# Tuning a nanobody against Immunity protein 51

The target is Immunity protein 51 from Actinomycetes, and the sequence here may be just one domain of it.

Target sequence: MAHSQILDIASEHSLTFYCGDLPADPAVVAAQHEPNGYFWEGVATFVAPEIADRLDLDSEAGMFSASGSKTDCQALQAVLEPLIGSSEAISGVITRANEAGFEFDD

Starting nanobody: QVQLQESGGGLVQAGGSLRLSCAASGSIISIYTVGWYRQAPGKEREFVAAITRVDLEAYADSVKGRFTISRDNAKNTVYLQMNSLKPEDTAVYYCAVLLSRSEGPDYWGQGTQVTVSS

Modelled complex:
């Protein structure tokens, strides 16, 4: 079940999803993070820094937003959707990020 | 200078399988996100699958459950196993090593043709 969408506006693409009611939220809260758009920007940066760097990240507490090329938005969507949809998957990413010393800006 | 070479394409009947390989001339495969993209005649290039530097696998919805990406760092090679192929999978498949803006443009292979007949 898809939680995000890619919008096509004037030759630019945006990957967006609302935060605050995602399947991943309980695991994010249990890991002592805020499950907001800034947290998910951190996830994107940690797991796929090359793609995250090429997109313009402009998230809010209630919404993740990344804008750029269609193929970069598609790739990032494919990376994030399994994590958004699974407490187990996002817990694994958070554990890896903590082991690497990565700081989320949530 | 890194060179990428795709191989493993060909003609196959619907329902068949192919395994694509993307071999790199350097050890760049192990430290960057590597993606597979495809372009069918008359269509824009589209994302197929990627394996991130933390070994997360990502797939376009159209190929989920049928395609599997994997990485062999010892061979400096990324694979795309394509099962249950459909005529709509017909395209030139490209591998790419994705770079950040500051590192320069992505490295792309020359592509390998996959043709799925009904």
């Amino acid at each position: 079940m898809a939680h995000s969408q890619i919008l096509d506006i004037a030759s630019e693409h945006s990957l967006t999803f609302y935060c605050g009611d995602l399947p991943a939220d309980p695991a994010v809260v249990a890991a002592q993070h805020e499950p907001n758009g800034y947290f998910w920007e951190g996830v994107a940066t940690f797991v796929a820094p090359e793609i995250a760097d090429r997109l313009d990240l402009d998230s809010e507490a209630g919404m993740f937003s990344a804008s750029g090329s269609k193929t970069d938005c598609q790739a990032l969507q494919a990376v994030l959707e399994p994590l958004i949809g699974s407490s187990e998957a996002i817990s694994g990413v958070i554990t890896r990020a903590n082991e690497a010393g990565f700081e989320f800006d949530d | 200078q890194v060179q990428l070479q795709e191989s493993g394409g060909g003609l196959v009947q619907a329902g068949g399988s192919l395994r694509l390989s993307c071999a790199a001339s350097g050890s760049i495969i192990s430290i960057y996100t590597v993606g597979w993209y495809r372009q069918a005649p008359g269509k824009e290039r589209e994302f197929v699958a990627a394996i991130t530097r933390v070994d997360l696998e990502a797939y376009a919805d159209s190929v989920k459950g049928r395609f599997t990406i994997s990485r062999d760092n010892a061979k400096n090679t990324v694979y795309l196993q394509m099962n249950s192929l459909k005529p709509e999978d017909t395209a030139v498949y490209y591998c790419a090593v994705l770079l950040s803006r500051s590192e320069g443009p992505d490295y792309w292979g020359q592509g390998t043709q996959v043709t799925v007949s009904s």

The site is mostly helical. It combines a hydrophobic patch (target F46, V47, I51, A75, A78, V79 and L83) with a charged stretch (target E50, D53 and R54). The nanobody meets it with its three binding loops, CDR1 to CDR3, and part of its framework. Numbering runs sequentially along each chain, without an antibody scheme.

All structures and binding effects here are computed predictions, not laboratory measurements. Each variant is built on the best design so far and compared with it.

## 1. V54I and L98Y

Q: How do V54I and L98Y alter the way the binder recognises the target?

A: Predicted recognition worsens sharply. Binder V54, in CDR2, normally rests on target F46 and V47 and hydrogen-bonds through its backbone to target R96. Binder L98, in CDR3, sits against target I51. With both enlarged, the model finds no reliable placement. Crowding is plausible, but either swap could be responsible, and neither is kept.

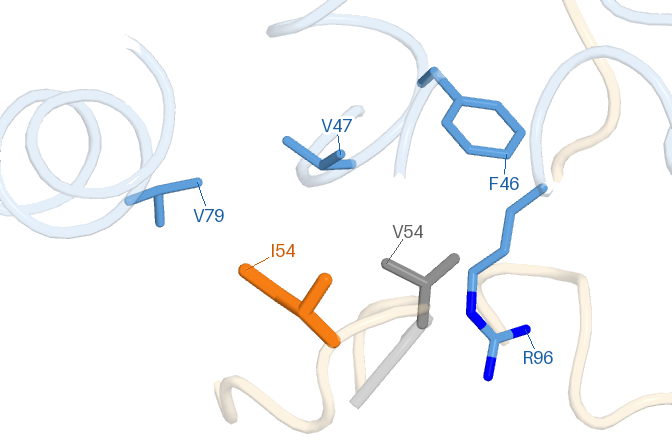
V54I near target F46, V47, V79 and R96, with the old side chain gray, the new one orange and the target's residues blue. Only one of the repeated predictions is pictured each time, with dashes for its possible hydrogen bonds; a bond that most other predictions lack is treated as absent in the text.

## 2. T52I

Q: What is the binding consequence of T52I?

A: Greatly reduced predicted binding. Binder T52, in CDR2, touches target V47 and hydrogen-bonds to its backbone. Isoleucine adds bulk and removes the hydroxyl, and the variant has no dependable pose to show what goes wrong. Threonine stays.

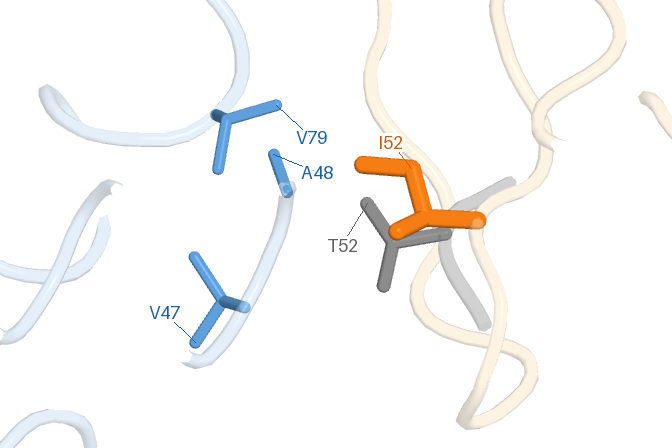
T52I beside target V47, A48 and V79.

## 3. A58K

Q: Would A58K make the binder better?

A: Probably not; it looks far worse in the prediction. The methyl group of binder A58, in CDR2, nestles against target A78 and V79. With lysine, the binding position becomes uncertain, presumably because a long, charged side chain fits poorly in this tight, greasy spot. The swap is dropped.

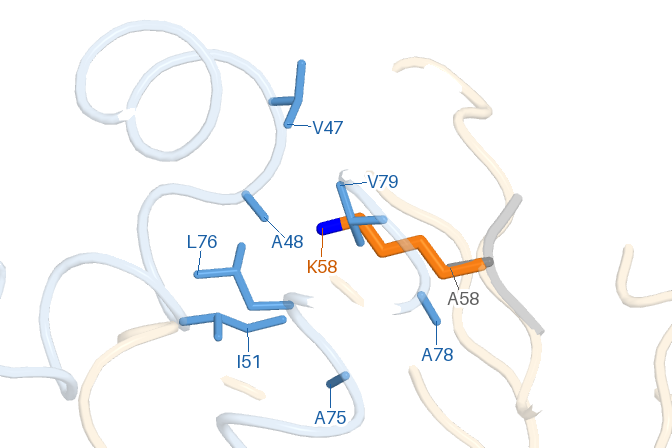
A58K, overlaid on the earlier design's pose, among target V47, A48, I51, A75, A78 and V79.

## 4. D106G

Q: Does the binder attach better after D106G?

A: No, it is predicted to attach about as before. Binder D106, in CDR3, forms a salt bridge with target R54, while glycine makes no lasting contact. The bridge seems to add little, as is common for charge pairs exposed to water. With nothing gained, D106 remains.

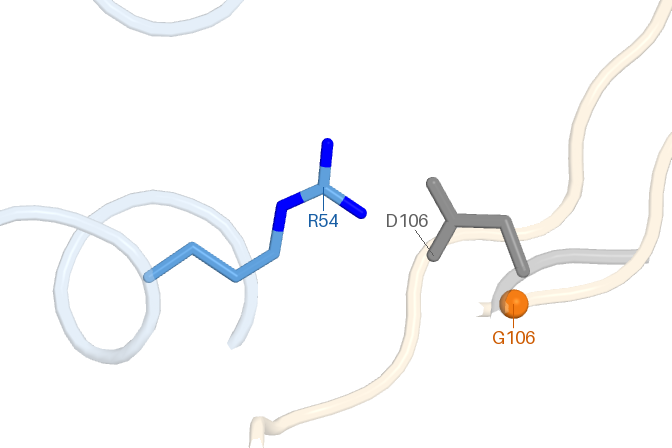
D106G near target R54.

## 5. L99W

Q: Is binding impaired by L99W?

A: Yes, predicted binding is badly impaired. Leucine and tryptophan at this CDR3 position both just graze target E50 and R54. Elsewhere, binder T52 and V54 lose their packing with target V47 and F46 respectively, and binder R101 loses its hydrogen bond to the target R54 backbone. The large ring may disturb the loop's seating, and it is not kept.

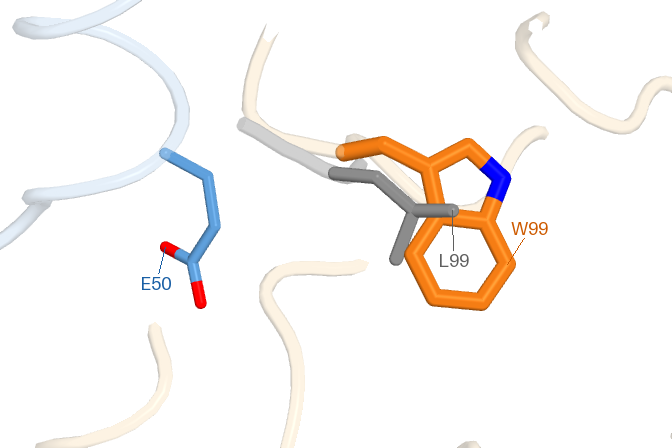
L99W near target E50.

## 6. S100T

Q: How does S100T alter recognition of the target?

A: Predicted recognition improves. Binder S100, in CDR3, touches only target D53, whereas threonine also reaches target P49 and E50. Binder R53 and L98 gain packing against that same glutamate, although binder Y32, T52 and R101 give up some contact. The extra methyl probably makes a snugger fit along the helix. S100T joins the best design so far.

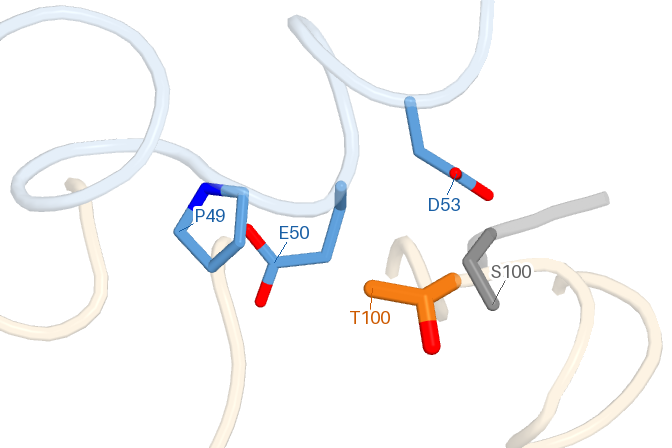
S100T against target P49, E50 and D53.

## 7. L99Y and T100A

Q: What do L99Y and T100A together mean for binding?

A: Much weaker predicted binding. Alanine at binder position 100 keeps target D53 but no longer reaches P49 or E50, and binder L98 also parts from target E50. Tyrosine, like leucine before it, merely brushes the target. The lost packing and another aromatic ring at binder position 99 are both suspects. Both swaps are discarded.

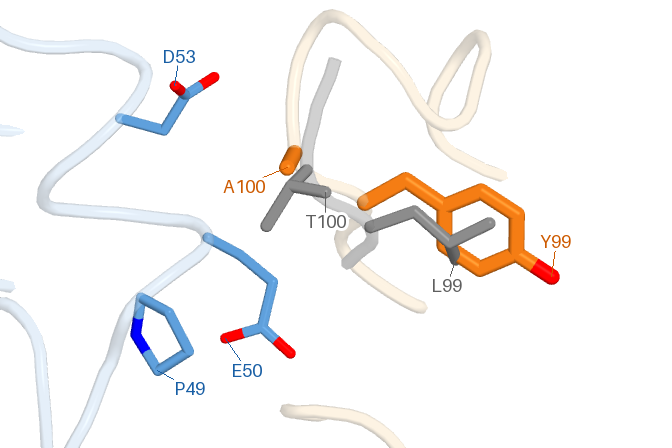
T100A and L99Y, with target P49, E50 and D53.

## 8. L56K

Q: Would L56K make the binder better?

A: Probably not; the modelled result is far worse. Binder L56, in CDR2, lies on target V79 and L83, and the lysine variant cannot be placed with confidence. Burying a charge against these hydrophobic side chains is likely to be costly. Leucine stays.

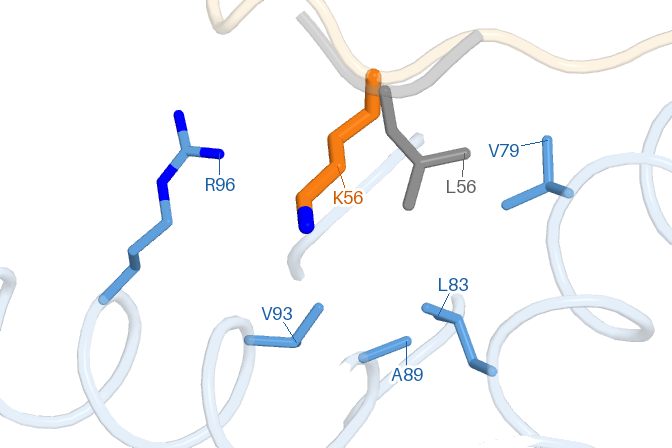
L56K, overlaid on the earlier design's pose, near target V79, L83, A89, V93 and R96.

## 9. L98P

Q: After L98P, does the binder hold the target better than before?

A: No, it is expected to hold far less well. Binder L98 contacts target E50, I51 and R54, and proline loses R54. Binder T33 also loses its hydrogen bonds to target E50, and binder T52 its bond to the target V47 backbone. A new salt bridge from binder E44 to target K70 does not compensate. Proline may distort the base of CDR3, and it is rejected.

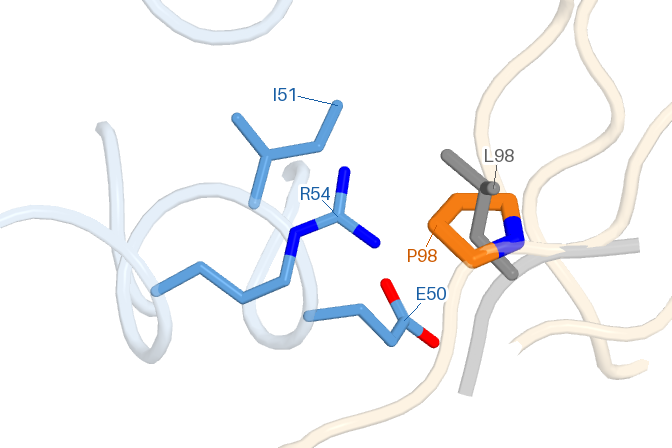
L98P beside target E50, I51 and R54.

## 10. P105D

Q: Is binding impaired by P105D?

A: Not at all; predicted binding is enhanced. Neither proline nor aspartate at this CDR3 position touches the target consistently, so the contacts don't explain the gain. Replacing a rigid proline might let the loop settle more comfortably. P105D is carried forward alongside S100T.

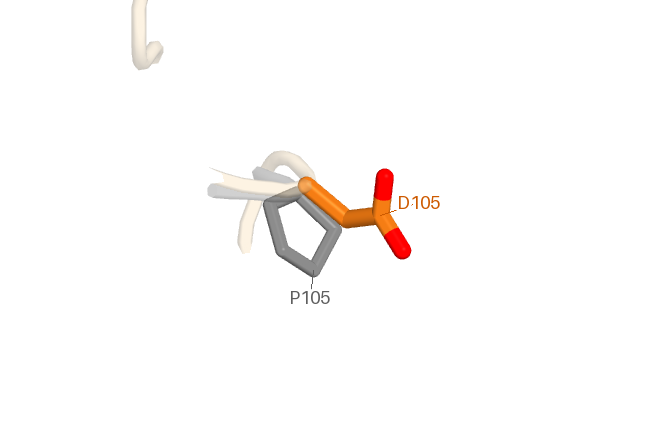
P105D, with no target residue close enough to be drawn.

## 11. Y59R

Q: How does Y59R alter the way the binder recognises the target?

A: Predicted recognition is essentially unchanged. Binder Y59, at the end of CDR2, only skims target A78, and arginine does the same. This position seems peripheral enough to accept a charge. Tyrosine is retained.

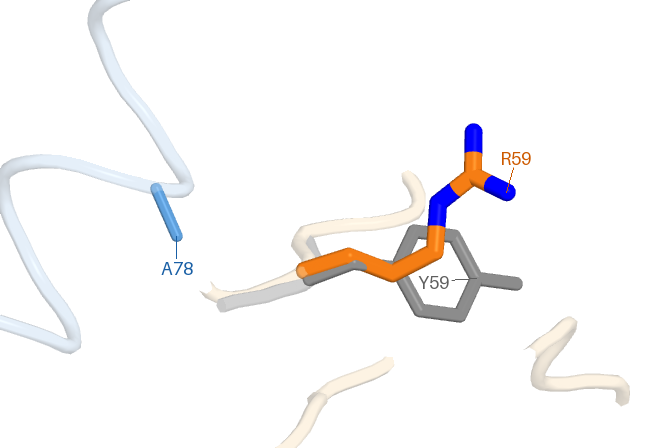
Y59R near target A78.

## 12. T52E and R101N

Q: What is the binding consequence of T52E with R101N?

A: Reduced predicted binding. Binder E52 trades threonine's contact with target V47 for A48 and V79, and brings its negative charge close to target E50. In CDR3, binder N101 keeps the hydrogen bonds to target D53 but lacks arginine's salt bridge. Binder T33 loses its backbone bond to target E50, and binder L98 leaves target I51. Repulsion is a plausible cause, though the swaps cannot be separated here. Neither is kept.

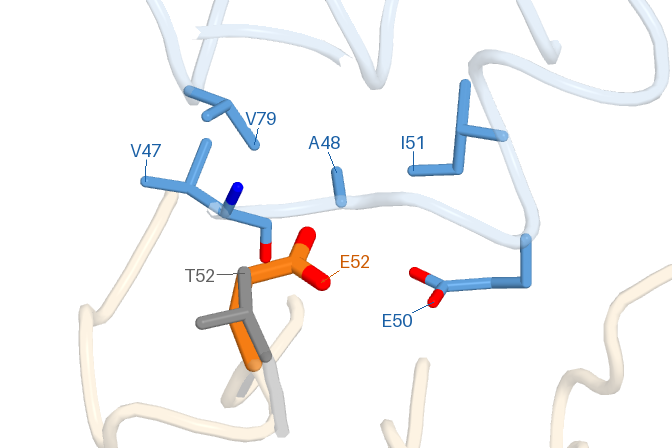
T52E among target V47, A48, E50, I51 and V79.

## 13. L99G and R101D

Q: Would L99G and R101D make the binder better?

A: Probably not; the pair looks worse in the model. Binder L99 by now makes a backbone hydrogen bond to target R54, which disappears with glycine. Binder D101 replaces the salt bridge to target D53 with a pair of like charges and loses the bond to that residue's backbone. A floppier loop, repulsion or both could be at work. The pair is set aside.

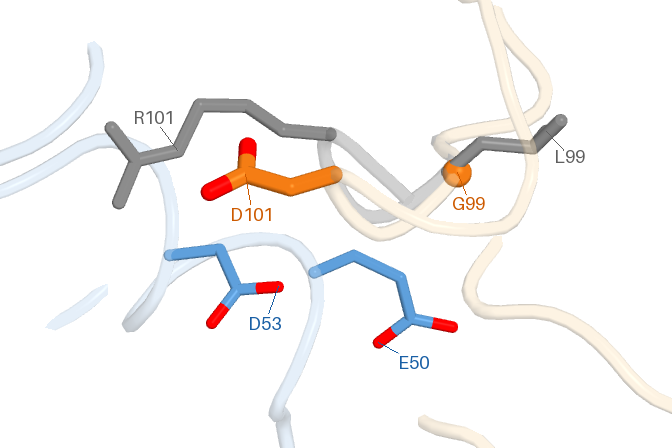
R101D and L99G near target E50 and D53.

## 14. Y32H and R53P

Q: Does the binder attach better after Y32H and R53P?

A: Yes, it is predicted to attach better. In CDR1, binder Y32 hardly reaches target E50, but histidine hydrogen-bonds to it. In CDR2, binder P53 keeps arginine's contact with target P49 while surrendering the packing and salt bridge with target E50. Binder E44 pairs with target K70, and binder T100 and R101 shed some packing. The new hydrogen bond or a stiffer CDR2 may help, but neither swap earns the credit alone. Both enter the best design so far.

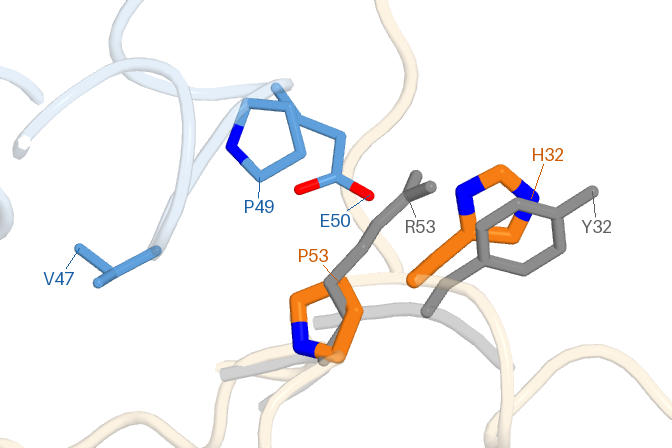
R53P and Y32H, with target V47, P49 and E50.

## 15. T52L

Q: Is binding impaired by T52L?

A: No, predicted binding is preserved. Leucine gives up threonine's hydrogen bond to the target V47 backbone but lies against both target V47 and V79, while binder P53 slips off target P49. The added hydrophobic contact may offset those losses. The hydroxyl therefore looks dispensable, so isoleucine's earlier trouble may reflect its shape or the different surrounding design. T52 stays.

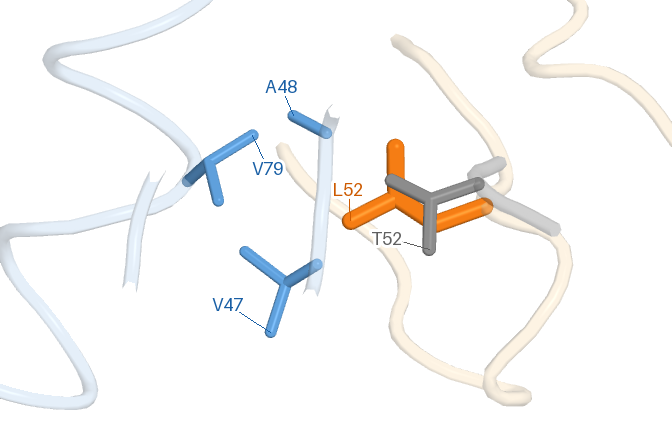
T52L against target V47, A48 and V79.

## 16. R101S

Q: How does R101S alter recognition of the target?

A: Predicted recognition stays about the same. Serine keeps the binder's backbone hydrogen bond to target D53 and offers a side-chain hydrogen bond in place of the salt bridge. Binder E103 comes near the like-charged target E50, and binder E44 separates from target K70. A positive charge at binder position 101 appears optional, but the swap brings no gain and is not adopted.

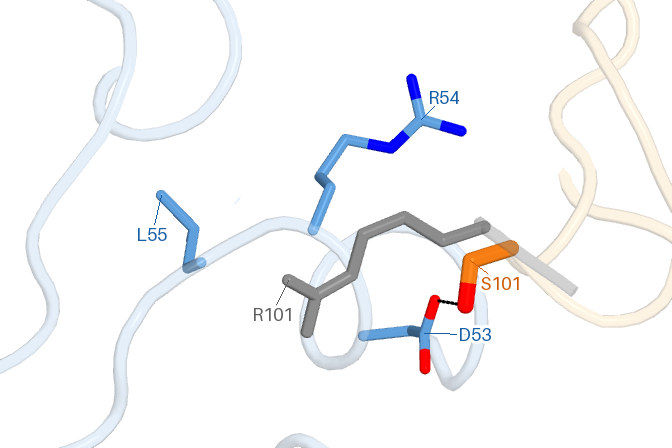
R101S beside target D53, R54 and L55.

## 17. T33Y

Q: What does T33Y mean for binding?

A: Essentially unaltered predicted binding. Binder T33, in CDR1, hydrogen-bonds to target E50 through both backbone and side chain. Tyrosine keeps the backbone bond and lays its ring on target E50 and I51, while binder L98 shifts from those residues to target R54. This looks like an even trade, and threonine remains.

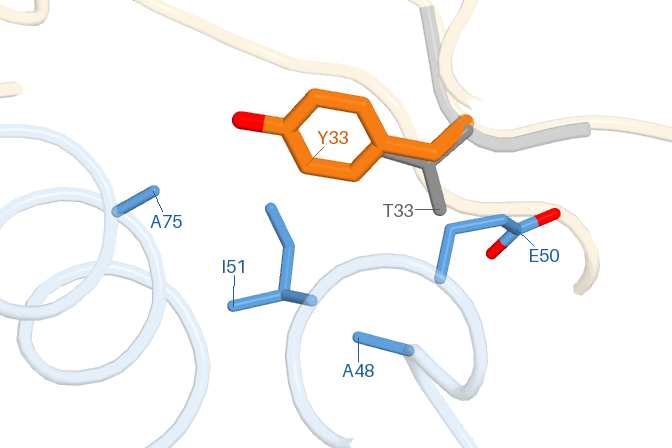
T33Y among target A48, E50, I51 and A75.

## 18. V54R

Q: Would V54R make the binder better?

A: Probably not; the prediction is worse. The new arginine retains valine's packing on target F46 and backbone bond to target R96, and adds a hydrogen bond to the target F46 backbone. However, it loses target V47. A compact hydrophobic side chain seems to suit this spot better than a long positive one beside a target arginine. Valine stays.

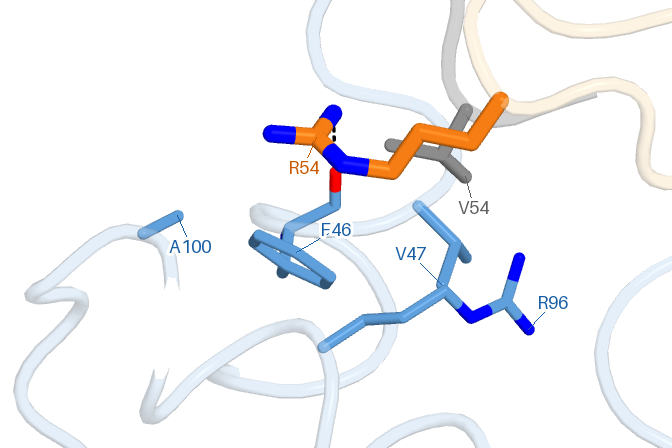
V54R near target F46, V47, R96 and A100.

## What this target wants

The overall best is variant 14, which carries Y32H, R53P, S100T and P105D. Its predicted binding is far better than the starting design's, and its interface is modelled with confidence.

Final nanobody: QVQLQESGGGLVQAGGSLRLSCAASGSIISIHTVGWYRQAPGKEREFVAAITPVDLEAYADSVKGRFTISRDNAKNTVYLQMNSLKPEDTAVYYCAVLLTRSEGDDYWGQGTQVTVSS

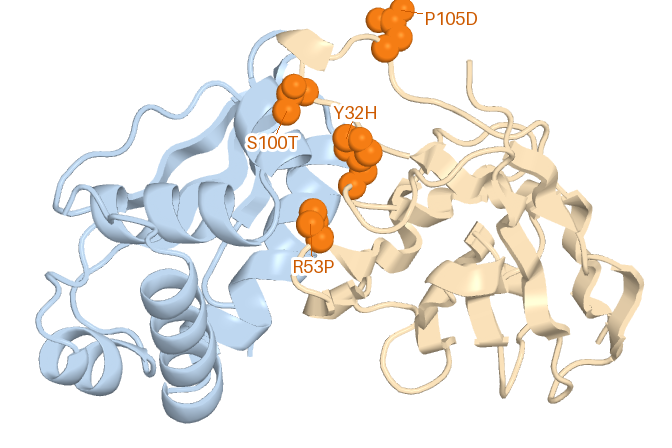
The final complex, with the target pale blue, the binder pale orange and side chains that differ from the start as orange spheres.

On the hydrophobic patch, the predictions favor compact, nonpolar side chains: binder V54 on target F46 and V47, binder L56 on target V47, V79 and L83, and binder A58 on target A78 and V79. Binder position 52 accepts threonine or leucine. Framework Y37 and F47, never varied, cover target T71 and the Q74 to A78 stretch respectively.

Along the charged stretch, they favor hydrogen bonds and close packing. Binder H32 (introduced with P53) and T33 bond to target E50, binder L98 covers target E50 and I51, and binder T100 fits against target E50 and D53. Binder position 101 can hold target D53 with arginine or serine, and the salt bridges from binder positions 53, 101 and 106 each look expendable. Away from the contact surface, aspartate is preferred to proline at binder position 105.

In the binder, the predictions argue against positive charges at 54, 56 and 58, isoleucine at 52, proline at 98 and large aromatic rings at 99. Acidic side chains facing target E50 or D53 also look unwise, though that evidence comes only from paired swaps.